# Antibody variants against a DUF4248 domain-containing protein

The target was a DUF4248 domain-containing protein from Bacteroidaceae.

Target sequence: MFDGLPEKGYICIKTKRTYMENFQIRSYGKSELALCYSPDITESAARRKLMRWIDRKPGLMGAMRAAGYNELSHTFLPLEVKLIVEALGEP

Starting antibody Fv, numbered sequentially along each chain: VH: QVQLVQSGAEVKKPGASVKVSCKAFGYDFTDYLIHWVRQAPGQGLEWVGWIIPQYNVTNYAQKFQGRVTMTRDTSISTAYMELSRLRSDDTAVYYCARIPLDTTAGNYLDYWGQGTMVTVSS VL: DIQMTQSPSSVSASVGDRVTIACRASQSVGSKLNWYQQRPGKAPQLLIYAASRLQSGVPSRFSGSGSGTDFTLTINSLQPEDFATYYCQQSSSSPLTFGGGTKLEIK

Predicted complex (target, then binder):
Amino acid sequence: MFDGLPEKGYICIKTKRTYMENFQIRSYGKSELALCYSPDITESAARRKLMRWIDRKPGLMGAMRAAGYNELSHTFLPLEVKLIVEALGEP
Amino acid sequence: QVQLVQSGAEVKKPGASVKVSCKAFGYDFTDYLIHWVRQAPGQGLEWVGWIIPQYNVTNYAQKFQGRVTMTRDTSISTAYMELSRLRSDDTAVYYCARIPLDTTAGNYLDYWGQGTMVTVSS
Amino acid sequence: DIQMTQSPSSVSASVGDRVTIACRASQSVGSKLNWYQQRPGKAPQLLIYAASRLQSGVPSRFSGSGSGTDFTLTINSLQPEDFATYYCQQSSSSPLTFGGGTKLEIK
């Protein structure tokens, strides 16, 4: 149920994260995950920032491509999310 | 120059666990993935899973989920595969092999360890 | 899972013969198809990657072709040391899967 105000679990759309729960490894929209890392800026800015961090992290984009990363997709698959959070830390 | 050296043969009883090691030489261990592949006697090759040593991220074949754990120790350039609750049909040679990380090329297993025979018998 | 089917399961040939081995994927793998040689009692060794690219140190009598679902390994002028089992392997999707192998016997 998406109503824009849950106080439990991770809420990573344009809303600042307000509840400390376990970050879940699952499929995320690229902008969705980016807002987890940078909640106080626009979706497009957050996404560009996250992609810049991924590109600059040694070996990370190579690892993601070995796992099947599709740059045309608008989502990260669970394994890709796991790689990102292991490399960059949880949001 | 590049070499993957595996631990020696193991004989185990059903229900036990085995941990096979794979030590890398001649390259930067954290720049490559390590895959584990097994071969039952007289049979073909079966993928078990991979680990990315740089980030300690693993991916296992569904058949082995819950029974296999892949780890590494980057300080000694060594990968490990542990298989628990062994059964007689886990009897196989277990290989480690590496895949180069590449931003543009496909995945191929360019160097293989010599293999570790694991025999499970009652 | 992408199923890989090799044929024939075994082949017997003479030194100097030209041998072909087929590999079919259950769905397209593009060019992400590799070939390995495994001599008795030894680990597999990479022969060909990306369908047609020869690994360094592999004799030029080996070649690969195909794309999509149908692939071929060819050995021109078979030599005694080519006695081995040959495996194809797709790397298009997880899990990585191998063909069942083709055993090449020298007459």

All structures and outcomes described here were computed, and none was measured experimentally.

## 1. VH Thr58Ile

VH Thr58, in CDR-H2, only grazed target Leu79. Swapping it for isoleucine left predicted binding about the same, and the starting design remained the parent, the best design so far. Isoleucine made the same marginal contact, which suggested that the added hydrocarbon had little to rest against.

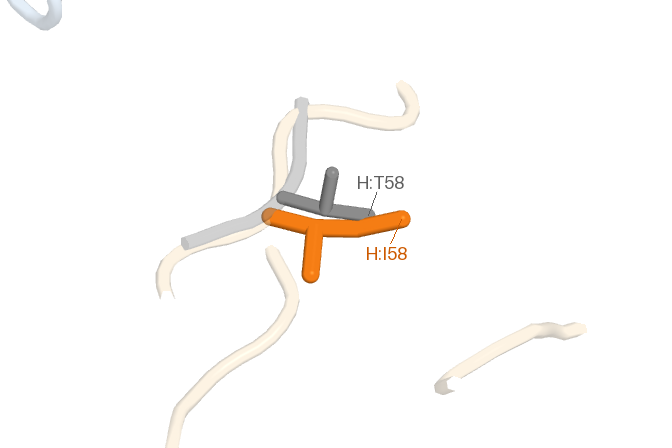
VH Thr58Ile, with the old side chain gray and the new one orange; target residues, blue in other close-ups, are too distant to appear. Each close-up shows one of several predicted models, with close polar atoms joined by dashes; some don't hold up in repeat predictions, and the text doesn't count them.

## 2. VH Tyr55Asp

Aspartate replaced VH Tyr55, a CDR-H2 residue that hydrogen-bonded to the backbone of target Pro58 and lay against target Leu60 and Ala87. The candidate was expected to be a much weaker binder and was dropped. No reliable bound arrangement emerged. A short, charged side chain was probably a poor substitute for a ring covering nonpolar surface.

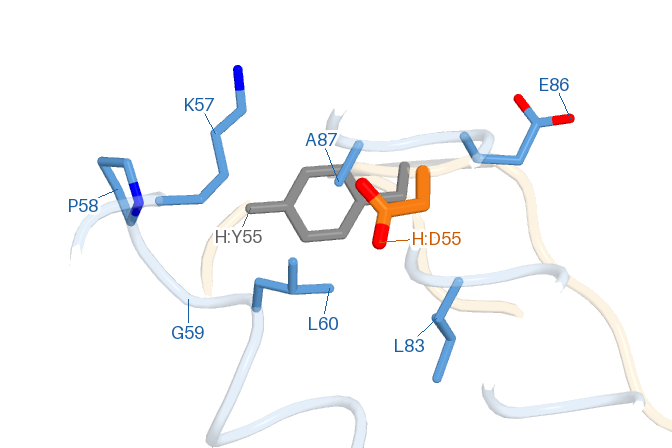
VH Tyr55Asp laid onto the parent's pose, near target residues including Pro58, Leu60 and Ala87.

## 3. VH Gln54Leu

The neighbouring VH Gln54, which brushed target Pro58, was changed to leucine. This swap was predicted to strengthen binding and was carried forward. Leucine made light contact with target Pro58 and Gly59. A nonpolar side chain may have suited this loop because it sheds water more cheaply than an amide, although such faint contacts offered only a partial explanation.

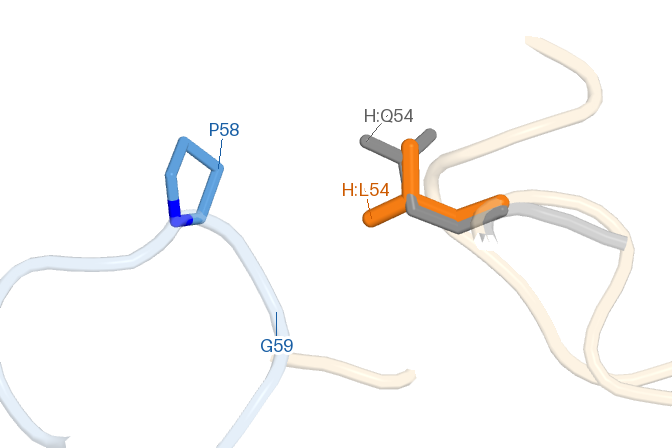
VH Gln54Leu beside target Pro58 and Gly59.

## 4. VH Tyr55Arg + VH Val57Leu

Two CDR-H2 residues changed together. In the parent, VH Tyr55 hydrogen-bonded to the backbone of target Pro58 and met target Leu60, Glu86 and Ala87, while VH Val57 rested on target Leu83 and Glu86.

The pair came out far behind in the prediction and was discarded. The antibody could not be placed with confidence. Arginine's charge may have suited the largely nonpolar patch poorly, despite the nearby glutamate, but its effect could not be separated from leucine's.

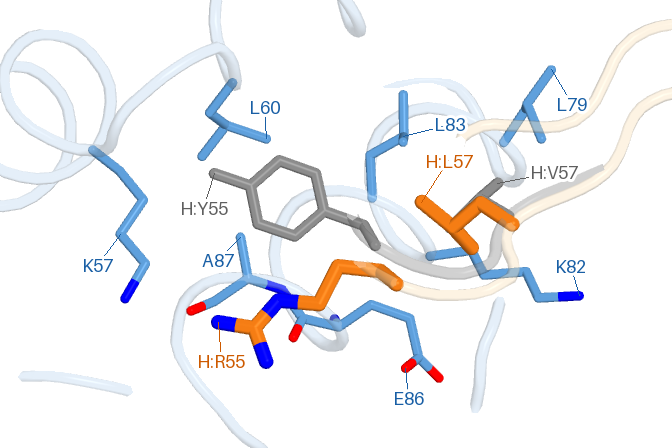
VH Tyr55Arg + VH Val57Leu laid onto the parent's pose, with target residues including Leu60, Leu83, Glu86 and Ala87.

## 5. VH Tyr55Gln + VH Val57Ile

This candidate put glutamine in place of the ring beside target Pro58, Leu60, Glu86 and Ala87, and isoleucine in place of the valine on target Leu83 and Glu86. Predicted binding weakened greatly, so the parent stood. Again the bound geometry was uncertain. Glutamine can donate a hydrogen bond but lacks a broad nonpolar face, a plausible cause, though the bulkier isoleucine may have contributed.

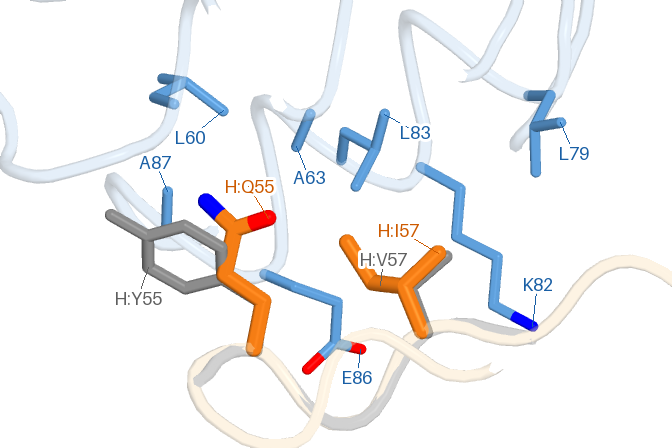
VH Tyr55Gln + VH Val57Ile laid onto the parent's pose, with target residues including Leu60, Ala63, Leu83 and Glu86.

## 6. VH Asn107Leu

In CDR-H3, leucine replaced VH Asn107, which had scarcely reached target Ala66. The candidate came out ahead in the prediction and became the parent. VH Leu107 settled against target Ala66, while VH Leu33 lost its contact with that residue. The alanine's methyl group, unable to hydrogen-bond, was probably better matched by leucine than by an amide.

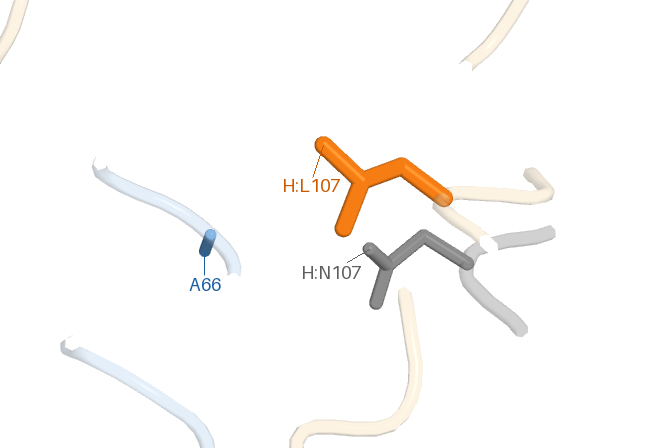
VH Asn107Leu beside target Ala66.

## 7. VH Trp50Lys

VH Trp50 in CDR-H2 leaned on target Ala67 and Leu79. With lysine there, the antibody was expected to be a far weaker binder, and tryptophan was retained. The model gave no dependable placement. A thin, charged chain presumably could not replace the broad indole ring against nonpolar residues from two helical stretches.

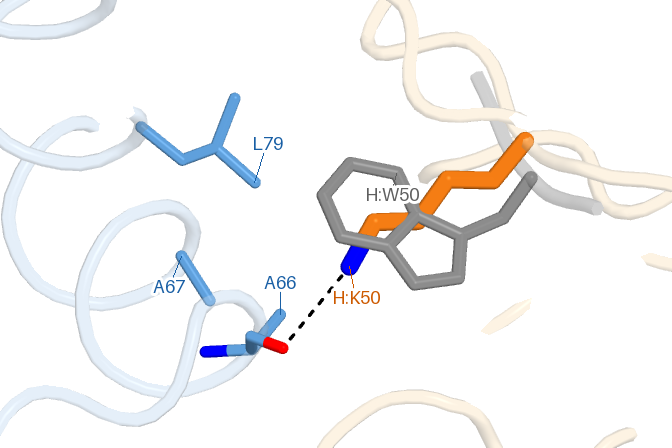
VH Trp50Lys with target Ala66, Ala67 and Leu79.

## 8. VH Leu54Asp

VH Leu54, which by now sat against target Gly59, was swapped for aspartate. The change was predicted to weaken binding sharply and was not kept. Aspartate held no lasting contact with the target. Its carboxylate probably favored water over the loop surface that leucine had covered.

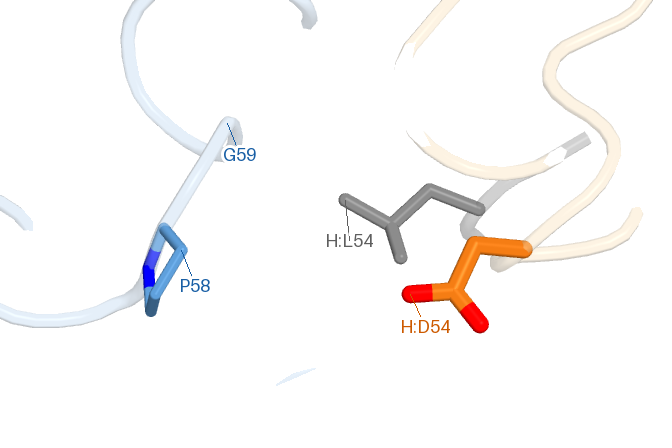
VH Leu54Asp near target Pro58 and Gly59.

## 9. VH Leu54Trp

The same leucine against target Gly59 was next replaced by tryptophan. This candidate fell far behind in the prediction, and leucine stayed. With no trustworthy complex to inspect, the cause remained tentative, but the large, rigid ring may not have fitted beside the loop. Nonpolar character alone seemed insufficient.

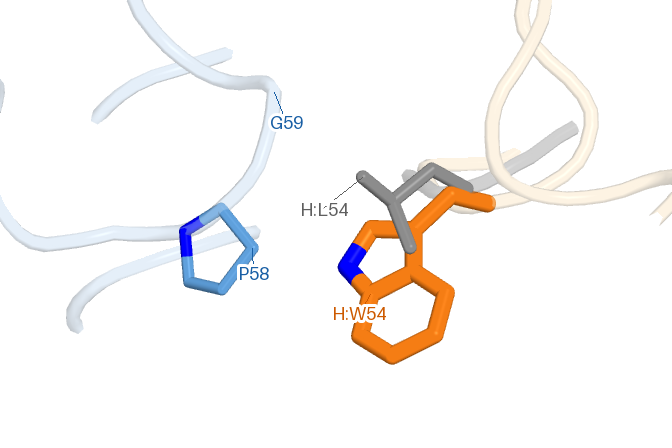
VH Leu54Trp near target Pro58 and Gly59.

## 10. VH Ile99Ser

Serine replaced VH Ile99, a CDR-H3 residue with no persistent target contact. The resulting antibody was expected to be a stronger binder and became the parent.

Serine made no persistent contact either, but other residues in its loop gained some. VH Leu101 reached target Gly59, and VH Thr103 lay against target Gly62 and hydrogen-bonded to its backbone. The smaller residue may have acted indirectly, letting CDR-H3 settle differently on the target.

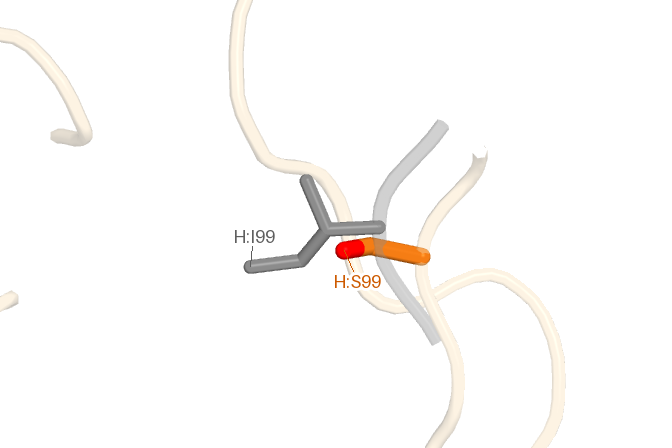
VH Ile99Ser, with no target residue near enough to be drawn.

## 11. VH Leu101Phe

VH Leu101 in CDR-H3 covered target Gly59 and Ala63. A swap to phenylalanine was predicted to weaken binding, so the parent was unchanged. The ring met target Gly62 and Ala63, and VH Thr103 lost its hydrogen bond to the backbone of target Gly62. The extra bulk probably disturbed the close approach that these small target residues allowed.

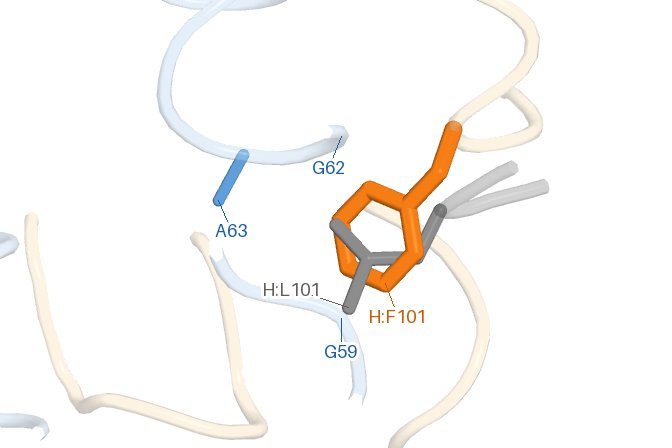
VH Leu101Phe with target Gly59, Gly62 and Ala63.

## 12. VH Tyr55Trp

Tryptophan replaced VH Tyr55, which still hydrogen-bonded to the backbone of target Pro58 and touched target Leu60, Leu83, Glu86 and Ala87. The prediction put this candidate far behind, and it was set aside. Its position on the target was unresolved. Although tryptophan is also aromatic and can donate a hydrogen bond, its fused rings may have been too wide for the site.

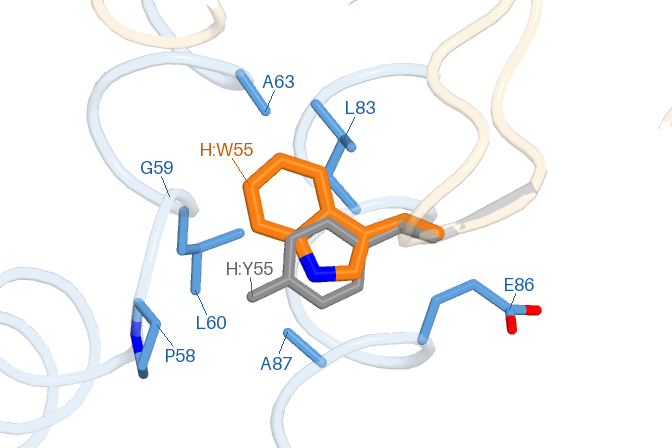
VH Tyr55Trp laid onto the parent's pose, among target residues including Pro58, Leu60, Leu83 and Ala87.

## 13. VH Asp28Thr + VH Tyr55Phe

VH Asp28 in CDR-H1, without a stable target contact, became threonine. Alongside it, VH Tyr55 lost the hydroxyl that bonded to target Pro58, keeping the ring that met target Leu60, Leu83, Glu86 and Ala87. Together the swaps were predicted to strengthen binding, and both were kept.

VH Phe55 nestled among target Gly59, Leu60, Ala63, Leu83 and Ala87, while VH Thr28 stayed out of steady contact. In CDR-H3, VH Leu101 gained target Gly62 and VH Thr104 gained target Arg65. Meanwhile, VH Val57 lost a contact with target Leu79, and VH Thr103 lost both its packing and its hydrogen bond at target Gly62.

The ring's fit therefore seemed more important than tyrosine's hydrogen bond. Neither swap was tested alone, however, and removing the charge at VH position 28 could also have mattered.

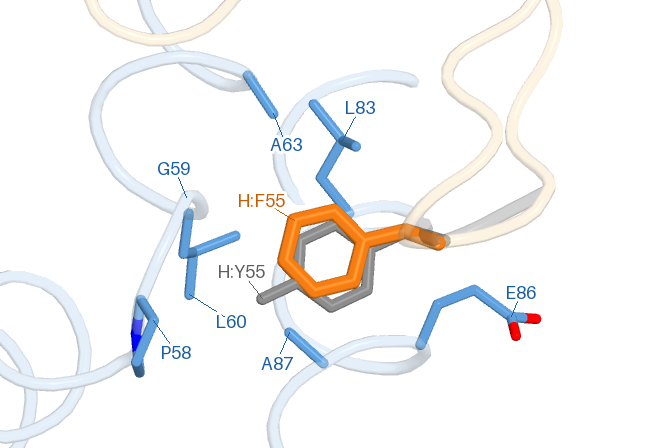
VH Tyr55Phe among target residues including Gly59, Leu60, Ala63, Leu83 and Ala87.

## 14. VH Leu54Thr + VH Thr104Ser

Both swaps shortened a side chain: VH Leu54 had skimmed target Pro58 and Gly59, and VH Thr104 had rested on target Arg65. Expected to be a weaker binder, the candidate was not carried forward. Neither new residue kept a regular target contact, and VH Trp50 lost one with target Ala66. Reduced nonpolar surface was a likely cause, though each swap's share was unknown.

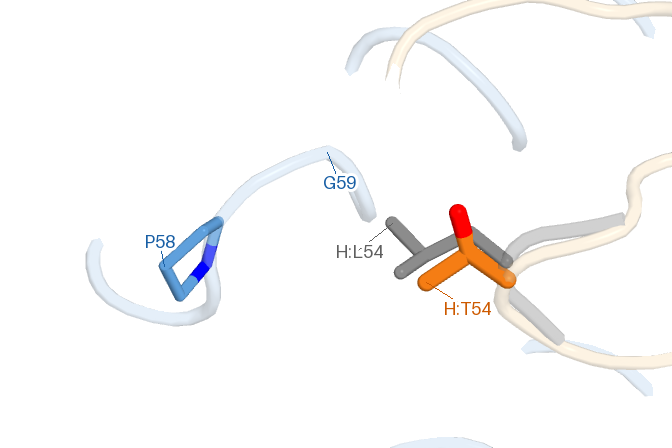
VH Leu54Thr near target Pro58 and Gly59.

## 15. VH Thr104Asp + VH Leu107Ile

Aspartate replaced VH Thr104, which touched target Arg65, and isoleucine replaced VH Leu107, which touched target Ala66. The candidate came out about level in the prediction, and the parent was retained.

Isoleucine preserved the alanine contact, but aspartate formed no lasting interaction with the arginine despite their opposite charges. VH Trp50 again lost target Ala66. Those lost contacts may have been minor, or the two swaps may have offset each other.

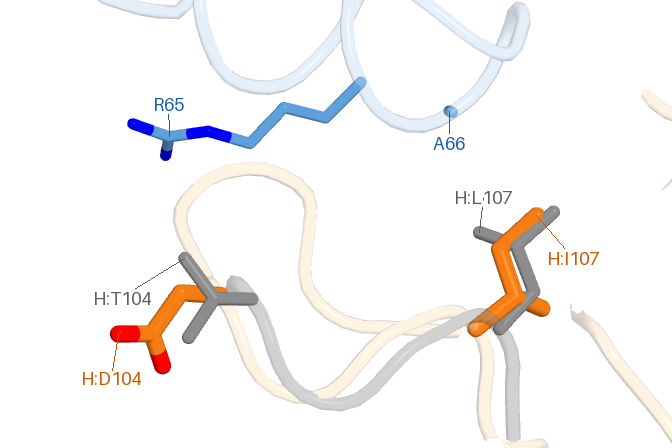
VH Thr104Asp + VH Leu107Ile with target Arg65 and Ala66.

## The final design

Candidate 13 ranked best overall and was expected to be a far stronger binder than the starting design. It carried VH Asp28Thr + Gln54Leu + Tyr55Phe + Ile99Ser + Asn107Leu, with VL unchanged, and its interface was modelled with confidence.

Final sequence: VH: QVQLVQSGAEVKKPGASVKVSCKAFGYTFTDYLIHWVRQAPGQGLEWVGWIIPLFNVTNYAQKFQGRVTMTRDTSISTAYMELSRLRSDDTAVYYCARSPLDTTAGLYLDYWGQGTMVTVSS VL: DIQMTQSPSSVSASVGDRVTIACRASQSVGSKLNWYQQRPGKAPQLLIYAASRLQSGVPSRFSGSGSGTDFTLTINSLQPEDFATYYCQQSSSSPLTFGGGTKLEIK

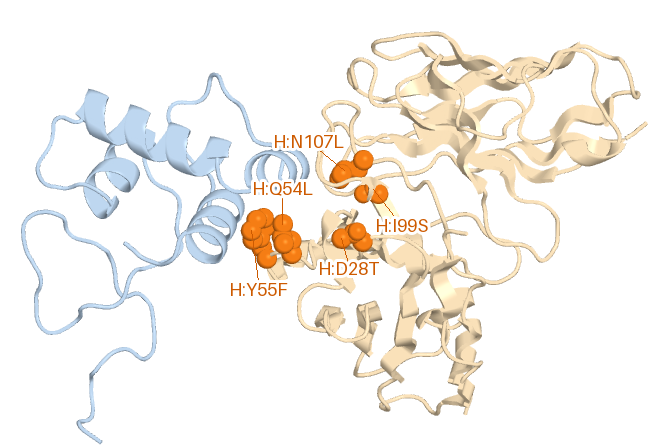
The whole final complex, with the target pale blue, the antibody pale orange and side chains that differ from the start as orange spheres.

## What the predictions favored

The predictions favored closely fitted nonpolar side chains from CDR-H2 and CDR-H3, covering the target's loop at Gly59 and its helical surfaces from Leu60 to Ala66 and Leu79 to Ala87.

Two aromatic residues appeared central. VH position 55 called for a single six-membered ring against target Leu60, Leu83 and Ala87, with phenylalanine in the best design, while VH Trp50 spanned target Ala66 and Leu79. Medium aliphatic residues suited the smaller features: leucine at VH 54 beside the target loop, leucine at VH 101 over target Gly59, Gly62 and Ala63, and leucine or possibly isoleucine at VH 107 on target Ala66. Serine was preferred to isoleucine at VH 99, apparently through its effect on CDR-H3. VH Thr104 and the unvaried VH Leu33, Ile52, Val57 and Asn59 completed the interface.

The predictions disfavored the charged replacements tried at VH 50, 54 and 55, the paired swaps at VH 55 and 57 that removed the ring, and the joint shortening of VH 54 and 104. They also disfavored excess bulk, in the form of tryptophan at VH 54 or 55 and phenylalanine at VH 101.